Biochemist: This site on a Bartonella lysozyme mixes greasy leucines and aromatic rings with glutamines, serines and a glutamate. How does a binder cover the nonpolar parts without stranding the polar groups?

The target sequence is: MRKISKEGLALIKQWEGLRLHAYEDAIGVWTIDYGHAVQAGEPIIQEGMKIIESQTETILEQDLKQFESTVEQAVTVPLTDQQFATLVSFCYNVGAEAFCNSTLLKKLNKGDYEFVLAELQKWISAGGKRL

The starting 68-residue minibinder is: MSELDRRIRRLAARLGISEAKLPMLTAFMPEDLRREFVEELERRPETHMTMDEAYEVYLEVLRRFRAR

In silico complex, binder last:
């Protein structure tokens, strides 16, 4: 199973931002860390929950495992480590079902990297900020 | 981290772009275009640029590359 490189993990951390105290996201879902929410599994998030910095990377790495697997299984073209990390970040943010059904994935698997680059720019420009 | 990746991070800092956004976008550029894109941004005097503006610079670089 392919894992994100150290460099890729650092990029995802910067993209997601870190919160050490549980908060409600835009739709009322309890969230912590780099975007860990109830559907991601353990730890189970409760109002008032706090984590310490030494816990933060382990939670993120665990949360990313399913998305690493999803990207590895869905993509049929070679990926650099940085491309892999970028797609894992995209998959993490939009969800595995949305990623697997995306036009971005269809075009990527046809080697249309120009389309993929344009679609990523739209995503970055339209919703790259996290709420 | 490659030499080009370090230059991309310095550009993001200079231009006020997230240090995640610019590297993630450039990851899908062909290597020769990525290098020319970086060189083009380094020549520009701006200290602020949006991701949309950076993408337009990439499109200029791409057009020049295709005209060869």
């Amino acid at each position: 199973m392919r894992k994100i490189s150290k460099e890729g993990l650092a990029l995802i951390k910067q993209w997601e931002g870190l919160r050490l105290h549980a908060y409600e996201d835009a739709i009322g879902v309890w969230t912590i860390d780099y975007g860990h929410a109830v559907q991601a599994g353990e730890p189970i998030i409760q109002e008032g929950m706090k984590i310490i910095e030494s816990q933060t990377e382990t939670i993120l790495e665990q949360d990313l495992k399913q998305f690493e697997s999803t990207v590895e299984q869905a993509v049929t073209v070679p990926l650099t480590d940085q491309q892999f990390a970028t797609l894992v970040s995209f998959c993490y943010n939009v969800g595995a079902e949305a990623f697997c059904n995306s036009t971005l994935l269809k075009k990527l698997n046809k080697g249309d990297y120009e389309f993929v680059l344009a679609e990523l720019q739209k995503w970055i420009s339209a919703g790259g900020k996290r709420l | 981290m490659s030499e080009l990746d370090r230059r991309i991070r310095r550009l993001a800092a200079r231009l006020g772009i997230s240090e995640a956004k610019l590297p993630m976008l450039t990851a899908f550029m062909p290597e020769d275009l990525r290098r020319e894109f970086v060189e083009e941004l380094e020549r520009r005097p701006e200290t602020h640029m949006t991701m949309d503006e950076a993408y337009e610079v990439y499109l200029e670089v791409l057009r020049r590359f295709r005209a060869r």

Structural biologist: It has to match both on a largely helical surface. The structures and binding effects here are computed, and only experiments could confirm them. Each candidate carries mutations in the binder and is compared with the parent, the best design so far.

Biochemist: What happens with Y55R?

Structural biologist: Y55, in the binder's fourth helix, lies against target L117, A118 and Q121. With arginine, predicted binding is much weaker. It only grazes target Q121, K122 and S125, and binder D52 loses its hydrogen bond to Q121. A flexible, charged chain probably cannot replace the ring's broad nonpolar face.

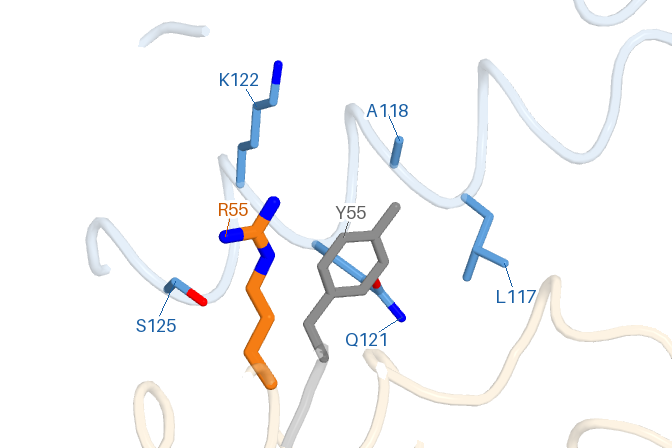
Y55R near target L117, A118, Q121, K122 and S125, with the old side chain gray, the new one orange and target residues blue. These views use one predicted model apiece and draw its polar contacts as dashes; a bond that most other predictions lack is treated as absent in the text.

Biochemist: And E19T, L25T and M29W together?

Structural biologist: In the binder's second helix, E19 brushes target L11 and Q14, while L25 meets L117, Q121 and I124. Binder M29, in the following loop, touches target L117. Predicted binding is far weaker, and no reliable bound arrangement emerges. Shrinking one hydrophobic residue while enlarging another may spoil the fit, but the effects cannot be separated.

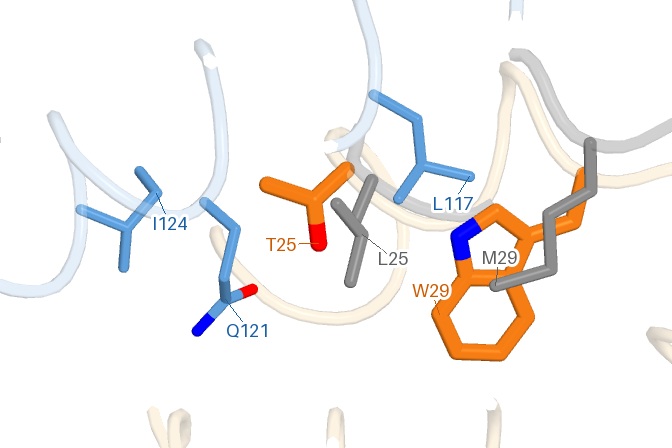
L25T and M29W with target L117, Q121 and I124.

Biochemist: What about A20S?

Structural biologist: A20, also in the second helix, rests against target Q14 and W15. Predicted binding is essentially unchanged. Serine keeps those neighbors and adds L11, so there seems to be room for a hydroxyl. The parent stays.

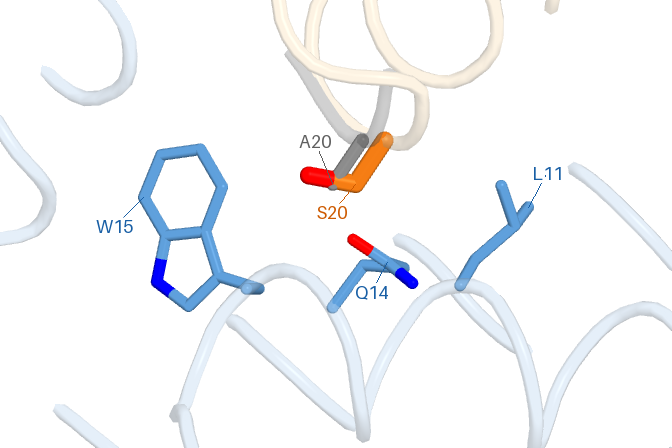
A20S with target L11, Q14 and W15.

Biochemist: Does P45G matter?

Structural biologist: P45 sits in a binder loop with no lasting target contact. The mutation leaves predicted binding about the same. Glycine makes no steady contact either, and the added flexibility is apparently tolerated.

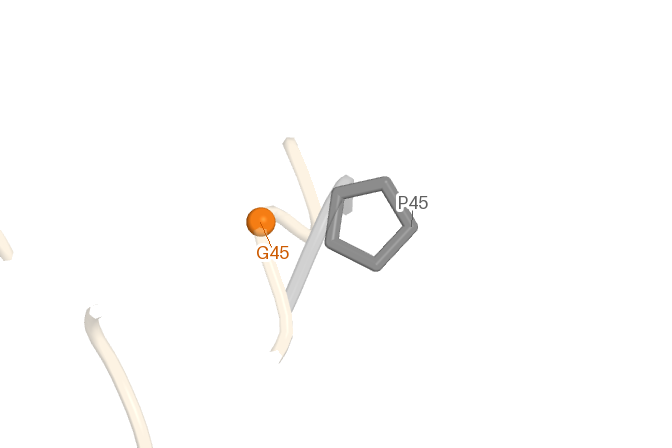
P45G, with no target residue close enough to draw.

Biochemist: How do D5Q, A27H and Y55A fare together?

Structural biologist: Binder D5, in the first helix, skims target Q82. Binder A27, in the second, nestles against target Q82 and Q83, with a backbone hydrogen bond to Q83, and Y55 covers L117, A118 and Q121. This candidate's predicted binding is much weaker. Histidine adds hydrogen bonds to target T86 and the Q82 backbone, but binder M24 loses T86, and A55 retains only Q121. Losing the ring is a plausible cause, though it is not isolated here.

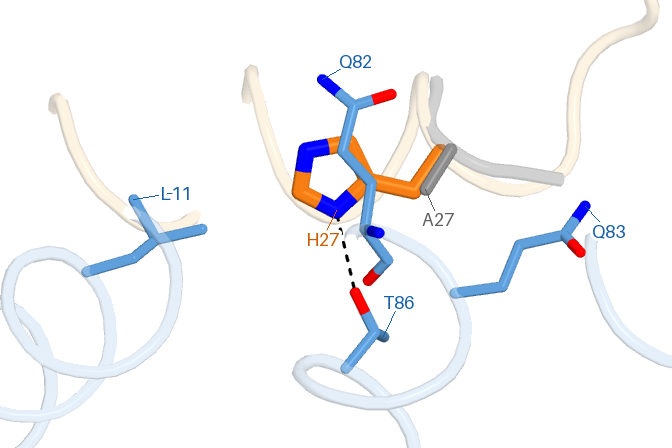
A27H with target L11, Q82, Q83 and T86.

Biochemist: What does Y55S do alone?

Structural biologist: It replaces the ring over target L117, A118 and Q121, and predicted binding becomes far weaker. Serine touches Q121 and hydrogen-bonds to target S125, while binder D52 loses its bond to Q121. The new polar contact seems a poor trade for nonpolar coverage.

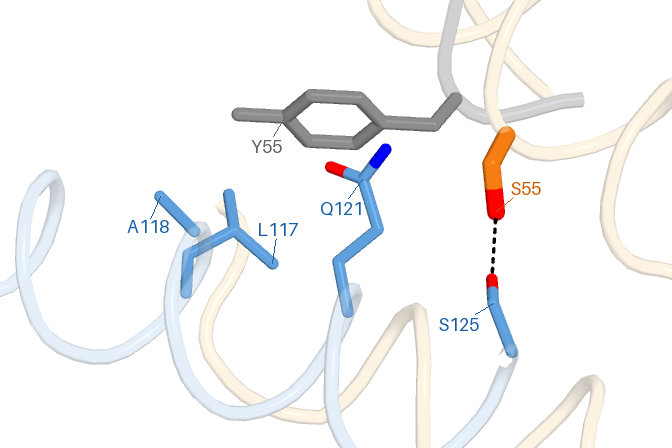
Y55S with target L117, A118, Q121 and S125.

Biochemist: And A20R?

Structural biologist: In place of the methyl beside target Q14 and W15, arginine gives much weaker predicted binding. It touches both and also L11, but binder P23 loses its own L11 contact. The long, charged chain probably crowds a snug spot.

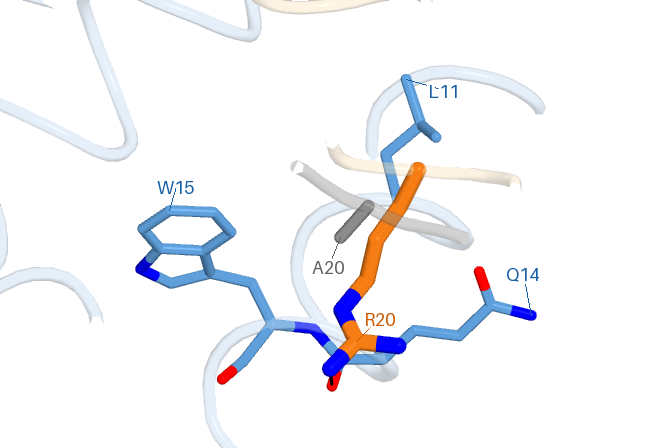
A20R with target L11, Q14 and W15.

Biochemist: How about Y55K?

Structural biologist: Again the starting point is tyrosine against target L117, A118 and Q121. Predicted binding comes out far weaker. Lysine merely brushes target S125. As with arginine, binder L25 loses L117, M51 loses I124 and D52 loses its bond to Q121, suggesting that the ring also helps seat its neighbors.

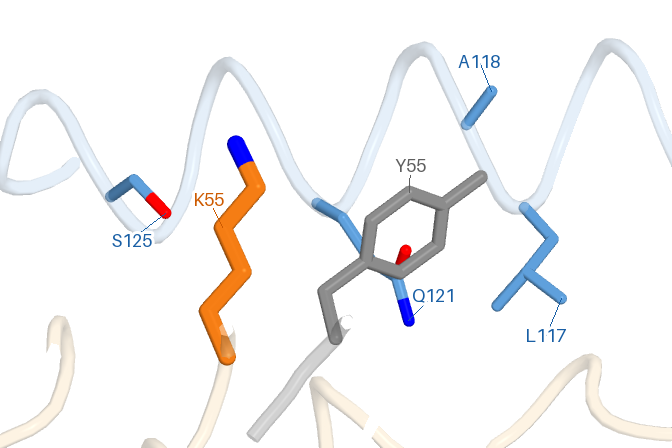
Y55K with target L117, A118, Q121 and S125.

Biochemist: What comes of A20L?

Structural biologist: The alanine adjoins target Q14 and W15, and with leucine there, predicted binding is weaker. Leucine touches L11 and W15 but not Q14. Binder M24 gains target W123, while P23 again loses L11. Since serine is tolerated, size looks like the main constraint, with arginine's length or charge perhaps costing extra.

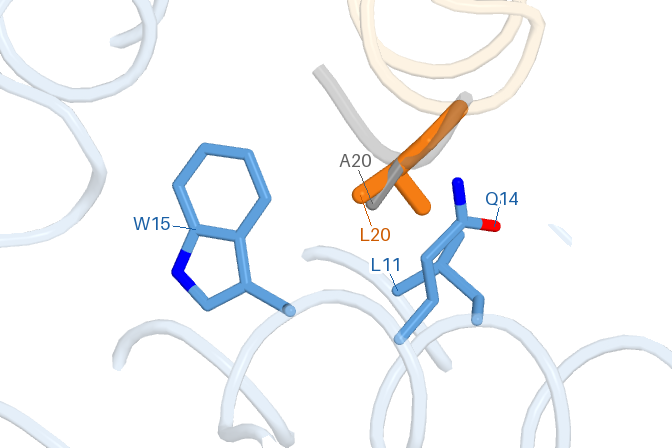
A20L with target L11, Q14 and W15.

Biochemist: And M1Q?

Structural biologist: The binder's first residue has only a glancing contact with target E7. There is no real change in predicted binding. Glutamine finds no steady partner, so this end probably contributes little.

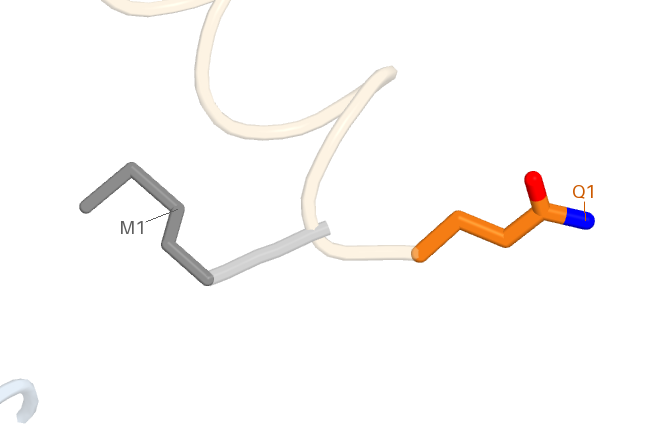
M1Q, with the old binder laid onto the new pose and no target residue close enough to draw.

Biochemist: What about E19I?

Structural biologist: Binder E19 lies at the fringe, just reaching target L11 and Q14. Predicted binding holds about level. Isoleucine settles against Q14, but that edge contact apparently adds little, and the starting design remains the parent.

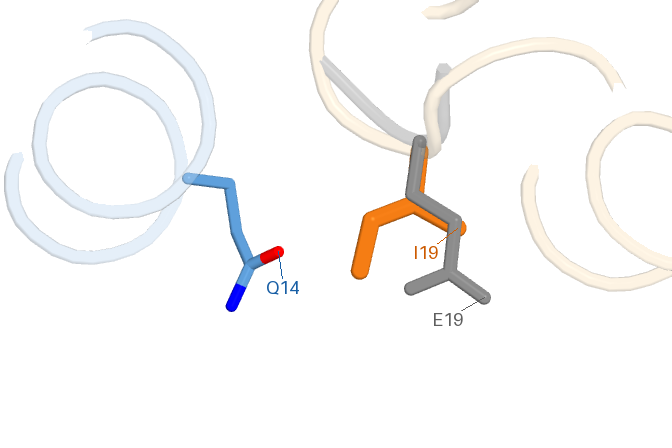
E19I with target Q14.

Biochemist: Now E19D, K21N and A27L together?

Structural biologist: All lie in the binder's second helix. E19 skims target L11 and Q14, K21 leans on W15 and I124, and A27 meets Q82 and Q83. The combination makes predicted binding much weaker. Aspartate grazes Q14, asparagine hydrogen-bonds to W15, and leucine keeps the backbone bond to Q83 but no longer nestles against it. Binder P23 and M24 lose target L11, and F28 loses T86. Leucine's bulk may shift the helix, though any of the mutations could contribute.

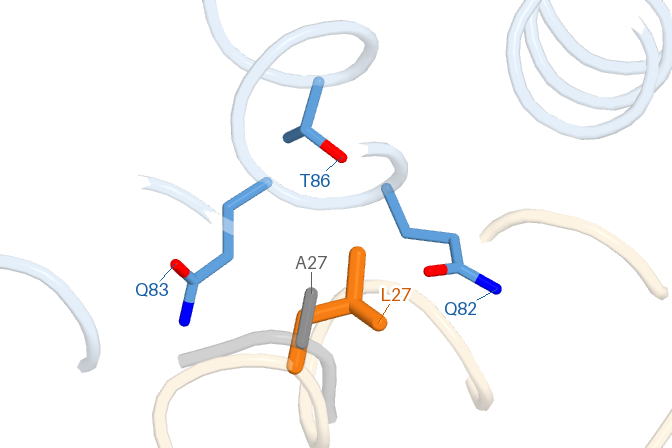
A27L with target Q82, Q83 and T86.

Biochemist: What does P23V do?

Structural biologist: P23, within the binder's second helix, touches target L11 and makes a backbone hydrogen bond to Q82. Valine makes predicted binding stronger, and this candidate becomes the parent. It keeps L11 and loses that bond, while binder D5 now hydrogen-bonds to Q82 and A20 reaches L11. Replacing proline restores a backbone NH, which may let the helix settle better while keeping a nonpolar contact.

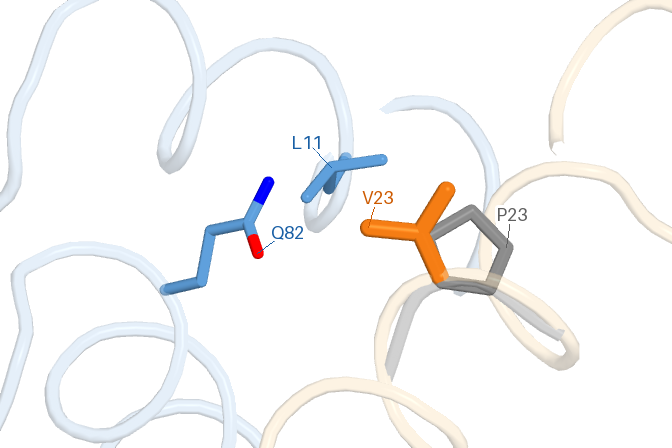
P23V with target L11 and Q82.

Biochemist: And R66K on that parent?

Structural biologist: R66, in the binder's fourth helix, forms a salt bridge with target E114. Predicted binding is about the same. Lysine keeps the bridge, and binder L62 also comes against E114. Either positive side chain seems to serve, and the parent stays.

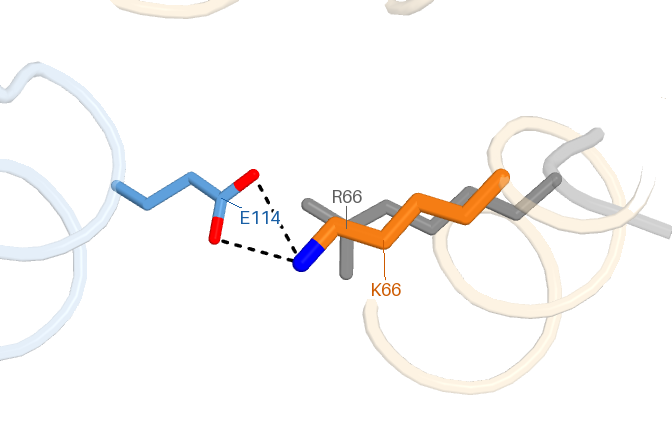
R66K with target E114.

Biochemist: What if R34K, M51I and R66K come together?

Structural biologist: R34, in the binder's third helix, brushes target Q82. In the fourth, M51 touches target I124 and makes a backbone hydrogen bond to Q121, while R66 pairs with E114. Predicted binding is stronger, so all three mutations join P23V in the parent. The lysines keep the arginines' contacts. Isoleucine gives up the backbone bond but lies against I124 and S125, and binder L25 loses L117. Its branched shape may fit better, but although R66K alone is neutral, nothing separates M51I from R34K or a joint effect.

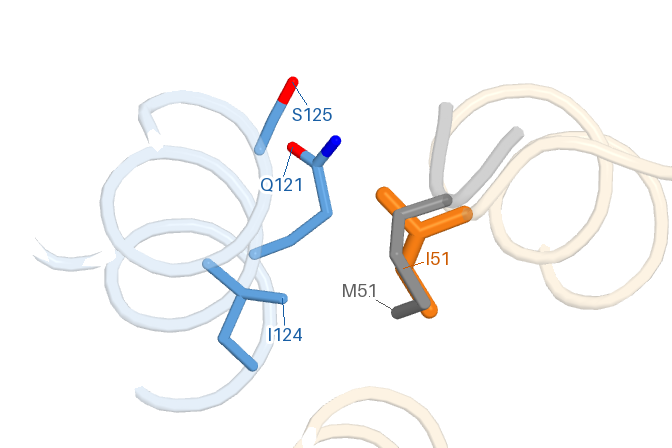
M51I with target Q121, I124 and S125.

Biochemist: How about M1S, L25R and F28V?

Structural biologist: In this parent, M1 has no steady partner and L25 touches target Q121. Binder F28, in the loop after the second helix, sits among target Q83, T86, L87, Y113, V116 and L120. Far weaker binding is predicted, and the binder cannot be placed with any certainty. Valine would probably underfill that mostly hydrophobic pocket, and arginine would put a charge nearby, but neither is tested alone.

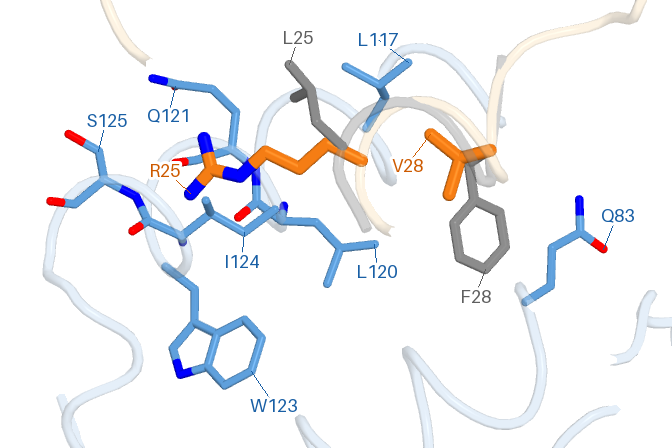
F28V and L25R, laid onto the earlier design's pose, with target Q83, L117, L120, Q121, W123, I124 and S125.

Biochemist: And K21A?

Structural biologist: Binder K21 lies against target W15 and I124. With alanine, predicted binding is stronger, and the mutation is kept. Alanine hardly reaches either residue, but binder V23 gains target Q82 and F28 gains L79. Removing a long, charged chain from between hydrophobic residues may let the surrounding interface seat better.

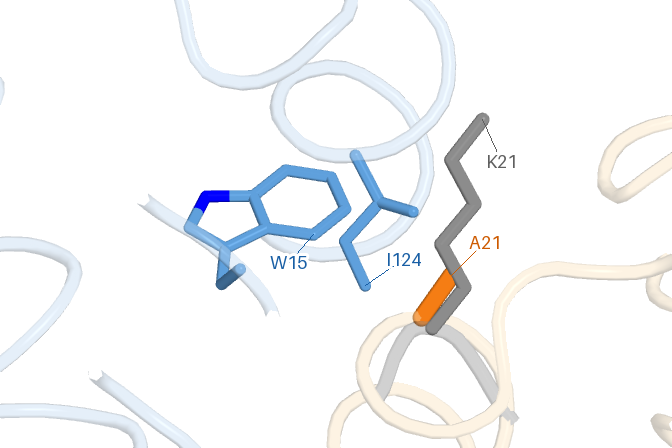
K21A with target W15 and I124.

Biochemist: Which design is best overall?

Structural biologist: That one, carrying K21A, P23V, R34K, M51I and R66K. Its predicted binding is much stronger than the starting design's, and its interface is modelled with confidence.

Its sequence is: MSELDRRIRRLAARLGISEAALVMLTAFMPEDLKREFVEELERRPETHMTIDEAYEVYLEVLRRFKAR

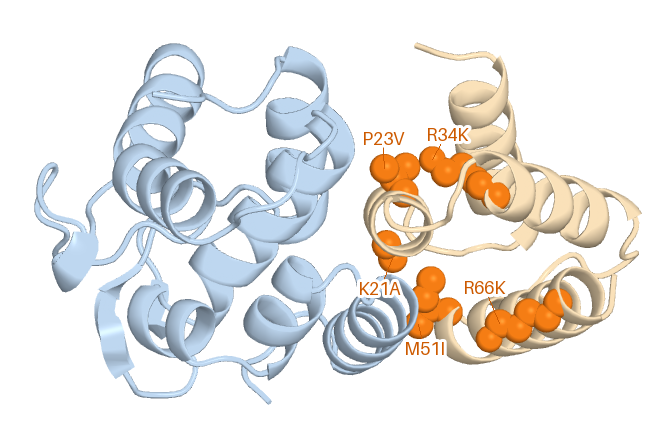
The final complex, with the target pale blue, the binder pale orange and side chains that differ from the start as orange spheres.

Biochemist: So what does this target want from a binder?

Structural biologist: The predictions favor a hydrophobic center with compact residues beside it. Binder F28 fills the pocket that includes target L87, Y113, V116 and L120, while M24 spans L11, W15, T86, W123 and I124, though neither is mutated alone. The clearest case is Y55, whose ring covers target L117, A118 and Q121, with binder M29 and Y58 also touching L117.

Around these, the predictions favor a small residue at binder position 20, alanine over lysine at 21 and valine over proline at 23. Alanine at 27 and isoleucine at 51 fit too, on less direct evidence. Polar groups find partners at the rim, where binder D5 bonds to target Q82, D52 bonds to Q121 and S125, and a positive residue at 66 pairs with E114. Binder positions 1, 19 and 45 tolerate the single mutations tried.

The predictions argue against bulk at 20, small polar or positively charged replacements for Y55, and trading nonpolar coverage for an extra hydrogen bond.